The target is a DUF4145 domain-containing protein.

Target sequence: MTEVVINAYALSLSARYDAELKNEKSTNSLNFIAKCALVVKQDAVAEMLKKCEVKTDFAQDSVQANSAFCMKALENCAHILEFAVDRRNVDKLKSNVEETLRTLVNFKKANEQFSASDIEIALDKNIKVAKERQHLYFRRKDVFSSAKRHASMNMRALVALNLLKSVSKDKYTVNDNEIMQKIEARLTA

Starting minibinder: LDENKIYTSEDLKAAYNSGNYKEFVAFLDVLAKQRGKKAKPKEMSPEELADFGQELAQELAEEEQQ

This is the structural model for those sequences.
Amino acid sequence: MTEVVINAYALSLSARYDAELKNEKSTNSLNFIAKCALVVKQDAVAEMLKKCEVKTDFAQDSVQANSAFCMKALENCAHILEFAVDRRNVDKLKSNVEETLRTLVNFKKANEQFSASDIEIALDKNIKVAKERQHLYFRRKDVFSSAKRHASMNMRALVALNLLKSVSKDKYTVNDNEIMQKIEARLTA
Amino acid sequence: LDENKIYTSEDLKAAYNSGNYKEFVAFLDVLAKQRGKKAKPKEMSPEELADFGQELAQELAEEEQQ
Repeated sequence: MTEVVINAYALSLSARYDAELKNEKSTNSLNFIAKCALVVKQDAVAEMLKKCEVKTDFAQDSVQANSAFCMKALENCAHILEFAVDRRNVDKLKSNVEETLRTLVNFKKANEQFSASDIEIALDKNIKVAKERQHLYFRRKDVFSSAKRHASMNMRALVALNLLKSVSKDKYTVNDNEIMQKIEARLTA
Repeated sequence: LDENKIYTSEDLKAAYNSGNYKEFVAFLDVLAKQRGKKAKPKEMSPEELADFGQELAQELAEEEQQ
């Protein structure tokens, strides 16, 4: 007999899918939700999310304005989770996500406070960084347009997955939970 | 949904795996009524639905092993 494990993360995303469908959202938005729902249906992912105290509705930017923007952050969440638990499906991190996560690991190791501007720095090689801080950033080698927009999307994903603890407005410390630990382990293997 | 059909744990799994939230809620509502449960799946949060669905899945699986 195949045991059925019903989890609240998958149901929450299915409910969001229905809500987005009623608002006639774009095919891309619906695809992002559906992809994330498939990822969280995996028992190992759902257990990890629960242990890390990730909210059941971690993609809370529901049917509000800018849903397409928020749905891209959800795609990054799904990608990060697959990287953390399923090595067969994700061999390498996508561009901009890799810079974000490697920079985040560097900030964790340095015990430095993290913000969305740190992701933007990682994604835009033209932003000048003080010499003593250059070691904190894993930077792109090519020209990346829309760095500020992608920094916002990646920041939203990190917050949604409970990888950051708020210290003050727009300042965080890295939350070294199981998701963070699995990410770091794969990046340093 | 057929209120007279005897549903299995595999039927419940299929309803869950379909990804259709409305249909899953309706499926659990039918099952709850068939089994005399007071629960009202249509009024539940996703967290409550997951717990209730898991309870029903376990009950069905246990009955199928007997």

Nothing here has been assayed: the structures and all effects on binding are predictions.

The first variant is Y21N/K22N/E47Q. Binder Y21 lies against target L11, S14 and A15, K22's backbone hydrogen-bonds to target D18, and E47 touches target A8 and bonds to T56. With these swaps, the complex is predicted to form far less readily. N22 keeps its backbone bond, but N21 loses L11 and Q47 loses T56. Uncovering the hydrophobic leucine is a plausible cost, though the swaps cannot be separated.

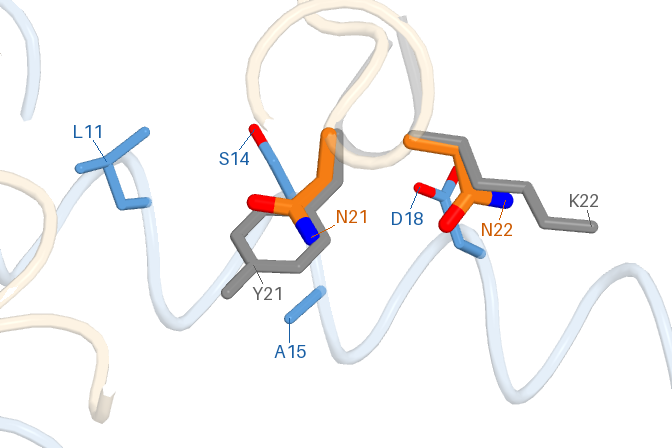
Y21N and K22N near target L11, S14, A15 and D18, with old side chains gray, new ones orange and target residues blue. These views use one predicted model apiece and draw its polar contacts as dashes; the text follows the consensus of the predictions, so the two can differ.

Y16E/Q54H changes the first and third helices. Y16 covers target I6, A10 and L11 and hydrogen-bonds to N7, while Q54 bonds to the target backbone at V4 and I6. The variant shows much poorer predicted binding. E16 gives up A10 and L11, and H54 loses the backbone bonds. Glutamate probably suits this nonpolar patch badly, and histidine may not reproduce the amide's geometry.

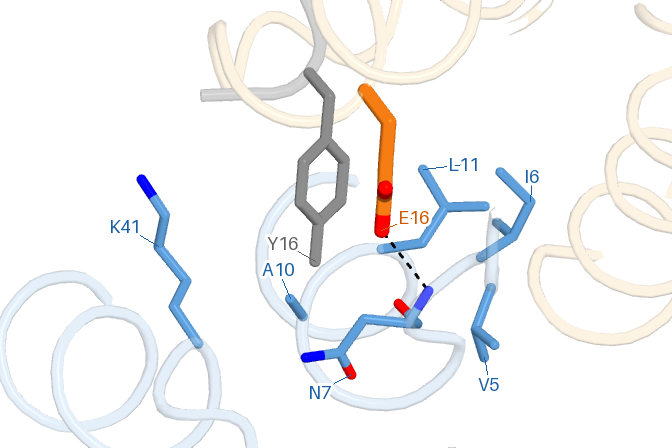
Y16E beside target I6, N7, A10 and L11.

L12M/K13E alters first-helix residues that rest on target I6 (L12) and on T2 and V4 (K13). The modelled binder holds on more tightly than the baseline does, so both swaps carry forward. M12 only grazes V4 and I6, E13 keeps V4, and binder Y16 trades A10 for V4. These shifts do not readily explain the gain.

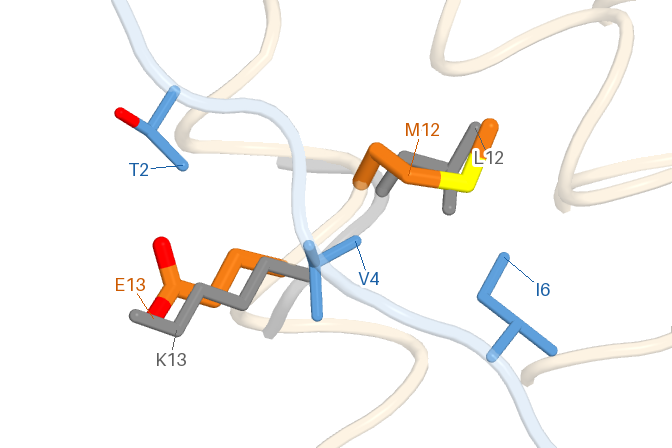
L12M and K13E with target T2, V4 and I6.

In N17Y/E47M/A61L, the old N17 bonds through its backbone to target K41, E47 sits loosely by target A8 and T56, and A61 brushes target M1 and E3. The prediction is a loss in affinity. Y17 packs against V4 and K41 without the backbone bond, L61 meets M1 and E3, and M47 stays loose. The added packing evidently is not enough in this combination.

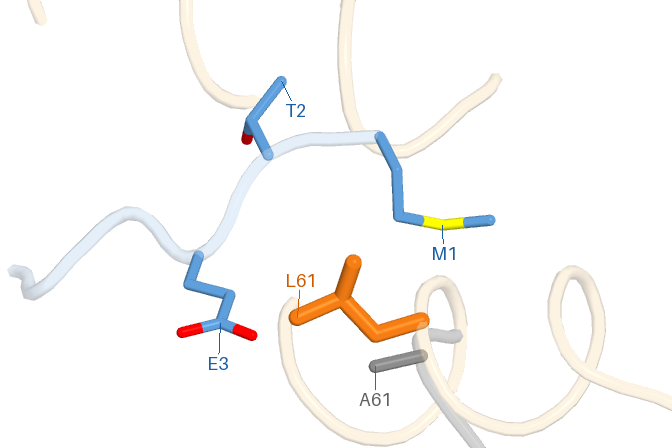
A61L with target M1, T2 and E3.

N17Y/Q58N/A61L repeats the swaps beside target K41 and M1, keeps E47, and shortens Q58, which skims target E3. The complex is predicted to form more readily, and this becomes the baseline. Y17 lies on K41, L61 covers M1 and E3, and N58 has no lasting contact. Binder S9 and E10 gain bonds to the target backbone at T2 and M1, suggesting a better-secured N-terminus. Keeping E47, adding N58, or both separates this result from the last.

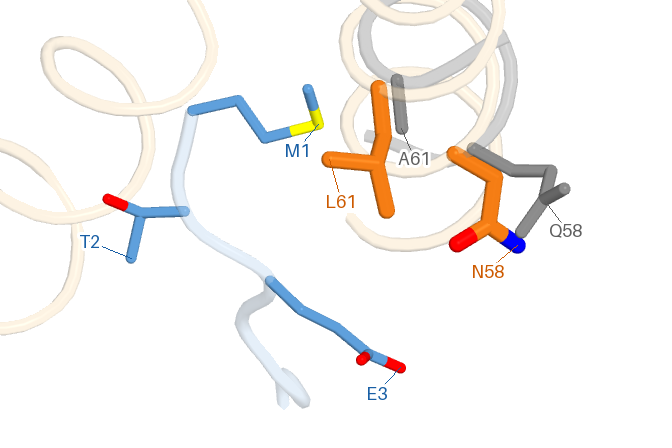
A61L and Q58N near target M1, T2 and E3.

Next is E10T/E13M/P46A. E10 bonds to target M1 and T2, E13 touches T2, and P46 sits on target L11 and S12. The variant shows far poorer computed binding. A46 keeps proline's partners and M13 moves to V4, but T10 disengages and binder S9 loses T2. A released target N-terminus is a likely contributor.

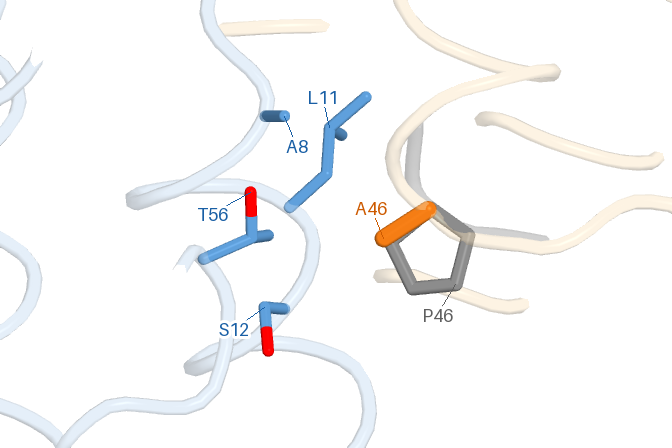
P46A with target A8, L11, S12 and T56.

E10Y/E47D/Q65Y replaces E10 and Q65, both on target M1, and E47, on target A8 and T56. The binder is expected to hold on about as tightly as the baseline, which stays. Y10 retains the M1 backbone bond, Y65 still touches M1, and D47 keeps T56 while losing A8. Tyrosine seems long enough to do glutamate's job at position 10.

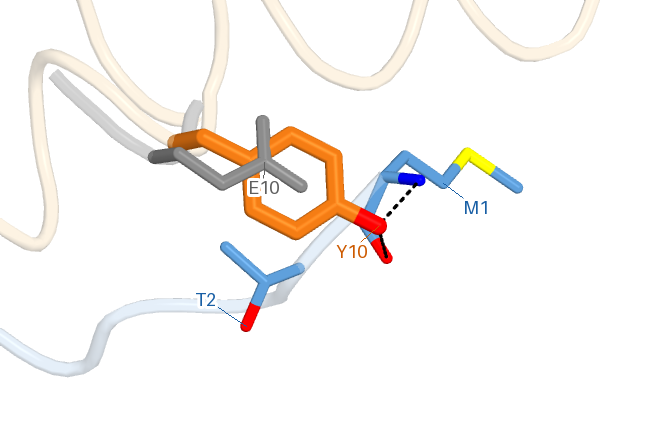
E10Y with target M1 and T2.

N20S/E47M pairs a swap at a loop residue lacking steady contact with one at E47, the partner of target T56. The model finds essentially no change in affinity, and neither is kept. S20 brushes target D18, and binder K22 regains its backbone bond there. M47 cannot make the T56 bond, so that bond appears dispensable, unless the gain at D18 offsets it.

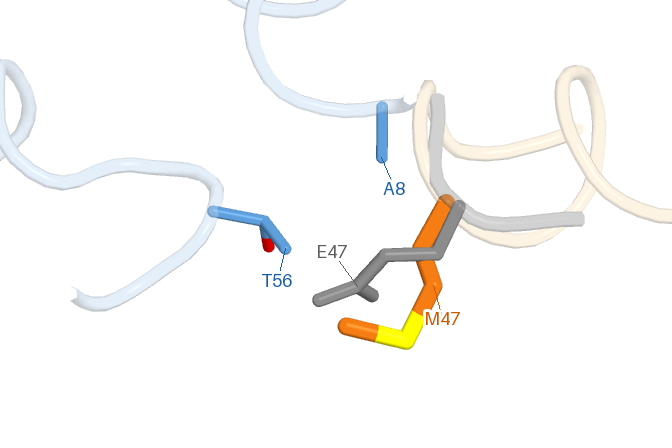
E47M with target A8 and T56.

I6P/N20S/E23G changes binder residues with no steady target contact. Upon these swaps, the complex is predicted to form more readily, and all carry forward. P6 and G23 stay off the target and S20 only skims D18, yet the backbones of binder Y21 and K22 now bond to D18, and that of Y17 to target K41. The effect may be indirect, through better positioning of the turn into the second helix.

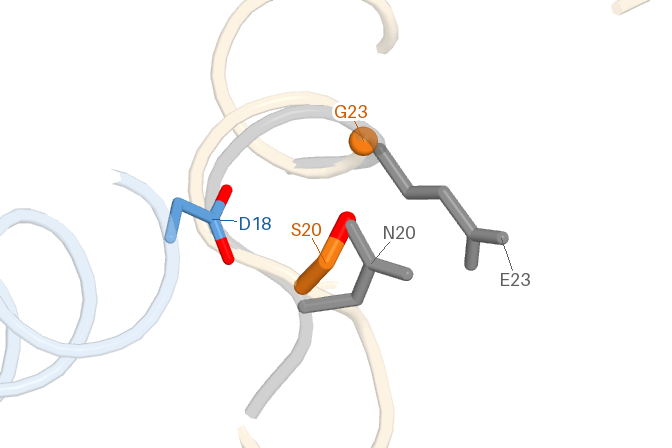
N20S and E23G near target D18.

F24K/L49M replaces F24, which packs against target I6 and L11, and L49, which also meets L11. The variant shows much poorer predicted binding, and the model cannot place it reliably on the target. Putting a charged lysine into this hydrophobic cluster is a likelier cause than the conservative methionine.

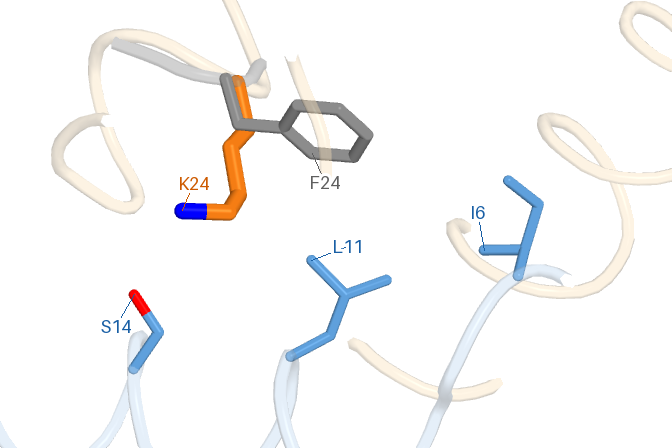
F24K with target I6, L11 and S14.

In S9G/A50V, the old S9 bonds to the target backbone at T2, and A50 fits against target I6, N7 and A8. The modelled binder holds on far more loosely than the baseline does. G9 loses its bond, and binder E10 lets go of M1. V50 keeps alanine's partners, but its branched side chain may crowd them.

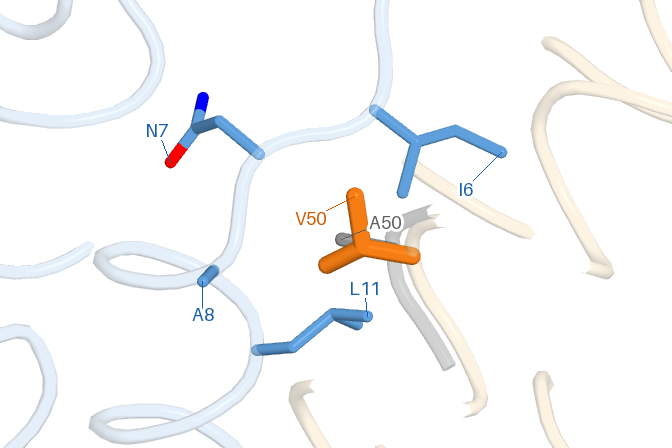
A50V with target I6, N7, A8 and L11.

Y21R/E47D/L61F changes the residues on target L11, S14, A15 and D18 (Y21), A8 and T56 (E47), and M1 and E3 (L61). It brings a large predicted loss in affinity. F61 adds T2 and D47 keeps its T56 bond, while R21 loses L11 and D18. Since E47D appeared in a neutral variant, suspicion falls mainly on the missing tyrosine, although F61 is not cleared.

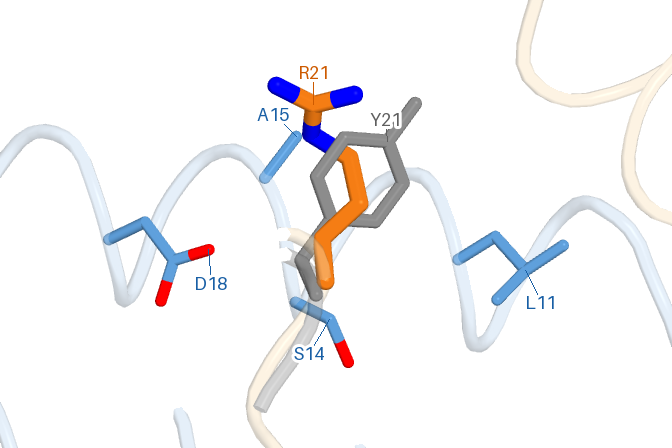
Y21R with target L11, S14, A15 and D18.

E13Q/E47D/A50L alters E13 on target T2 and V4, E47 on target A8 and T56, and A50 on target I6, N7 and A8. The complex is predicted to form far less readily, with no trustworthy bound arrangement. Leucine may simply be too large for position 50, which would fit the valine result.

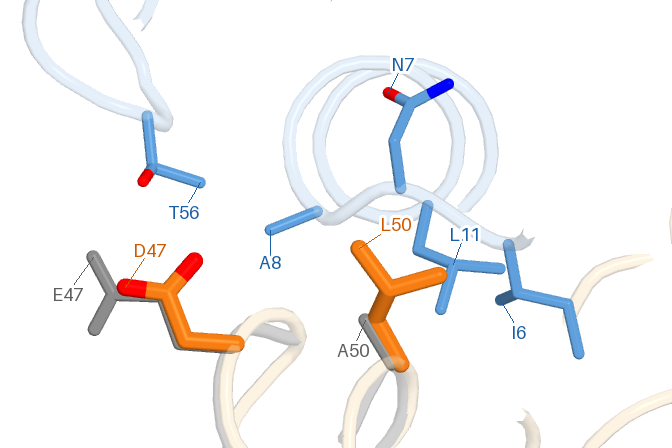
A50L and E47D, overlaid on the baseline's pose, with target I6, N7, A8, L11 and T56.

S9F/Y21K/K22E replaces S9 at target T2, Y21 over target L11, and binder K22, whose backbone bonds to target D18. The variant shows far poorer computed binding. F9 trades the T2 bond for contact with V4, and K21 misses L11. E22 forms a salt bridge with the target's own K22 but sits near the like-charged D18. Any of these costs could outweigh the new ion pair.

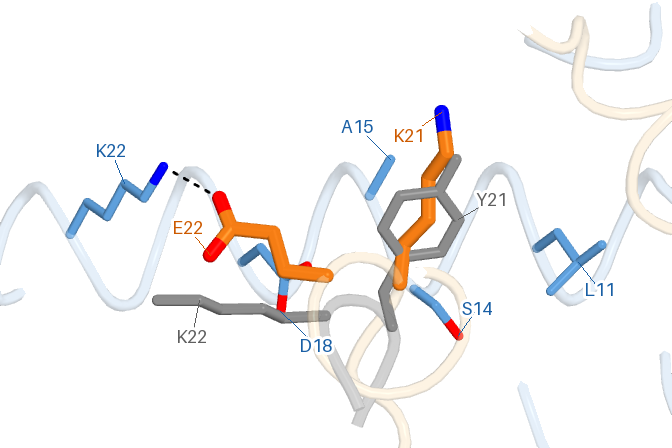
Y21K and K22E with target L11, S14, A15, D18 and K22.

E47D/A57E/L61I stays within the third helix, where E47 meets target A8 and T56, A57 grazes target I6, and L61 covers target M1 and E3. The binder is expected to hold on more loosely than the baseline does. D47 keeps T56, I61 keeps leucine's partners, and E57 bonds to the V4 backbone. However, binder S9 and E10 lose their backbone bonds to T2 and M1, so the new bond may come at the N-terminus's expense.

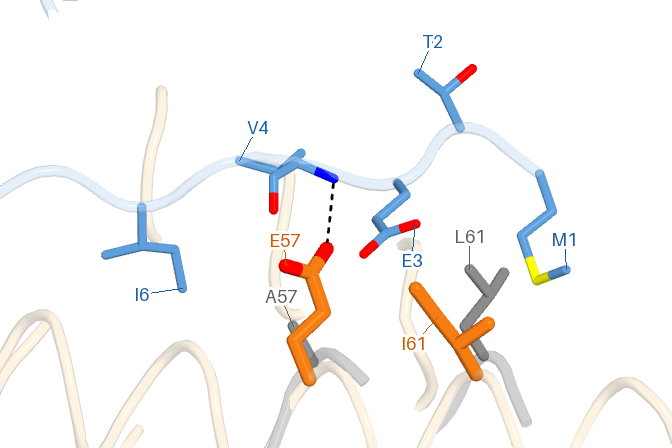
L61I and A57E with target M1, T2, E3, V4 and I6.

E10D/Y21Q changes E10, bonded to the target backbone at M1, and Y21, resting on target L11, S14 and A15. The prediction is a loss in affinity. The shorter D10 bonds to T2 instead of M1. Q21 keeps S14 and A15 but loses L11, like every replacement tried there, suggesting that the ring supplies the needed cover.

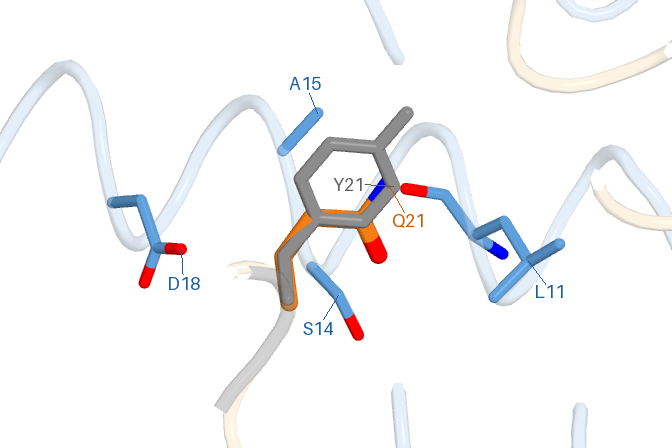
Y21Q with target L11, S14, A15 and D18.

In Y16F/P46E/L49D, the old Y16 spans target V4, I6, A10 and L11 and bonds to N7, while P46 and L49 both touch L11. The complex is predicted to form far less readily, and no dependable docking emerges. Phenylalanine lacks the hydroxyl for bonding to N7, and the acids bring charge to a hydrophobic patch; either could be responsible.

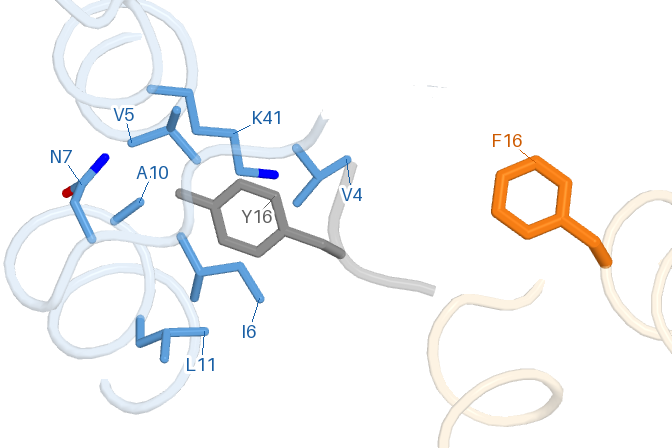
Y16F, overlaid on the baseline's pose, with target V4, I6, N7, A10 and L11.

The best design is the starting binder with I6P/L12M/K13E/N17Y/N20S/E23G/Q58N/A61L. Its predicted binding is far better than the start's, and its interface is modelled with confidence.

Final sequence: LDENKPYTSEDMEAAYYSGSYKGFVAFLDVLAKQRGKKAKPKEMSPEELADFGQELANELLEEEQQ

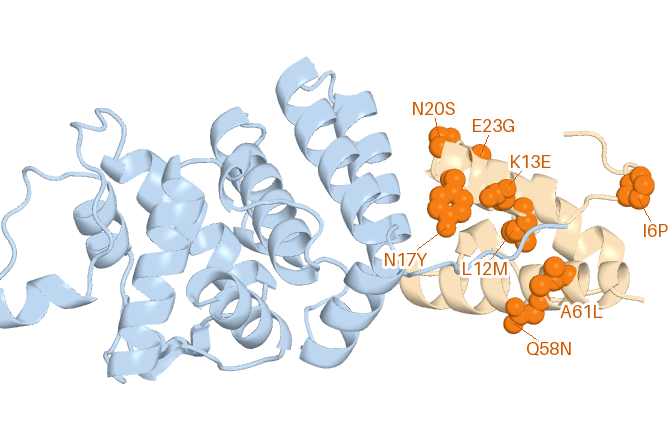
The final complex, with the target pale blue, the binder pale orange and side chains that differ from the start as orange spheres.

Because swaps came in groups, the preference at any single position is an inference. The predictions favor a hydrophobic cover over target I6 and L11, built from binder Y16, Y21, F24, P46 and L49, with a small alanine at 50. They also favor hydrogen bonds along the target's N-terminal stretch: S9 to T2, a long side chain such as glutamate or tyrosine at 10 to M1, Y16 to N7, and Q54 to V4 and I6. L61 adds nonpolar packing on M1, and binder backbone bonds to target D18 and K41 hold the edge. Position 47 appears more forgiving. Avoid charges in the hydrophobic cluster, polar replacements for Y21, extra bulk at 50, and swaps that loosen the hold on target M1 and T2.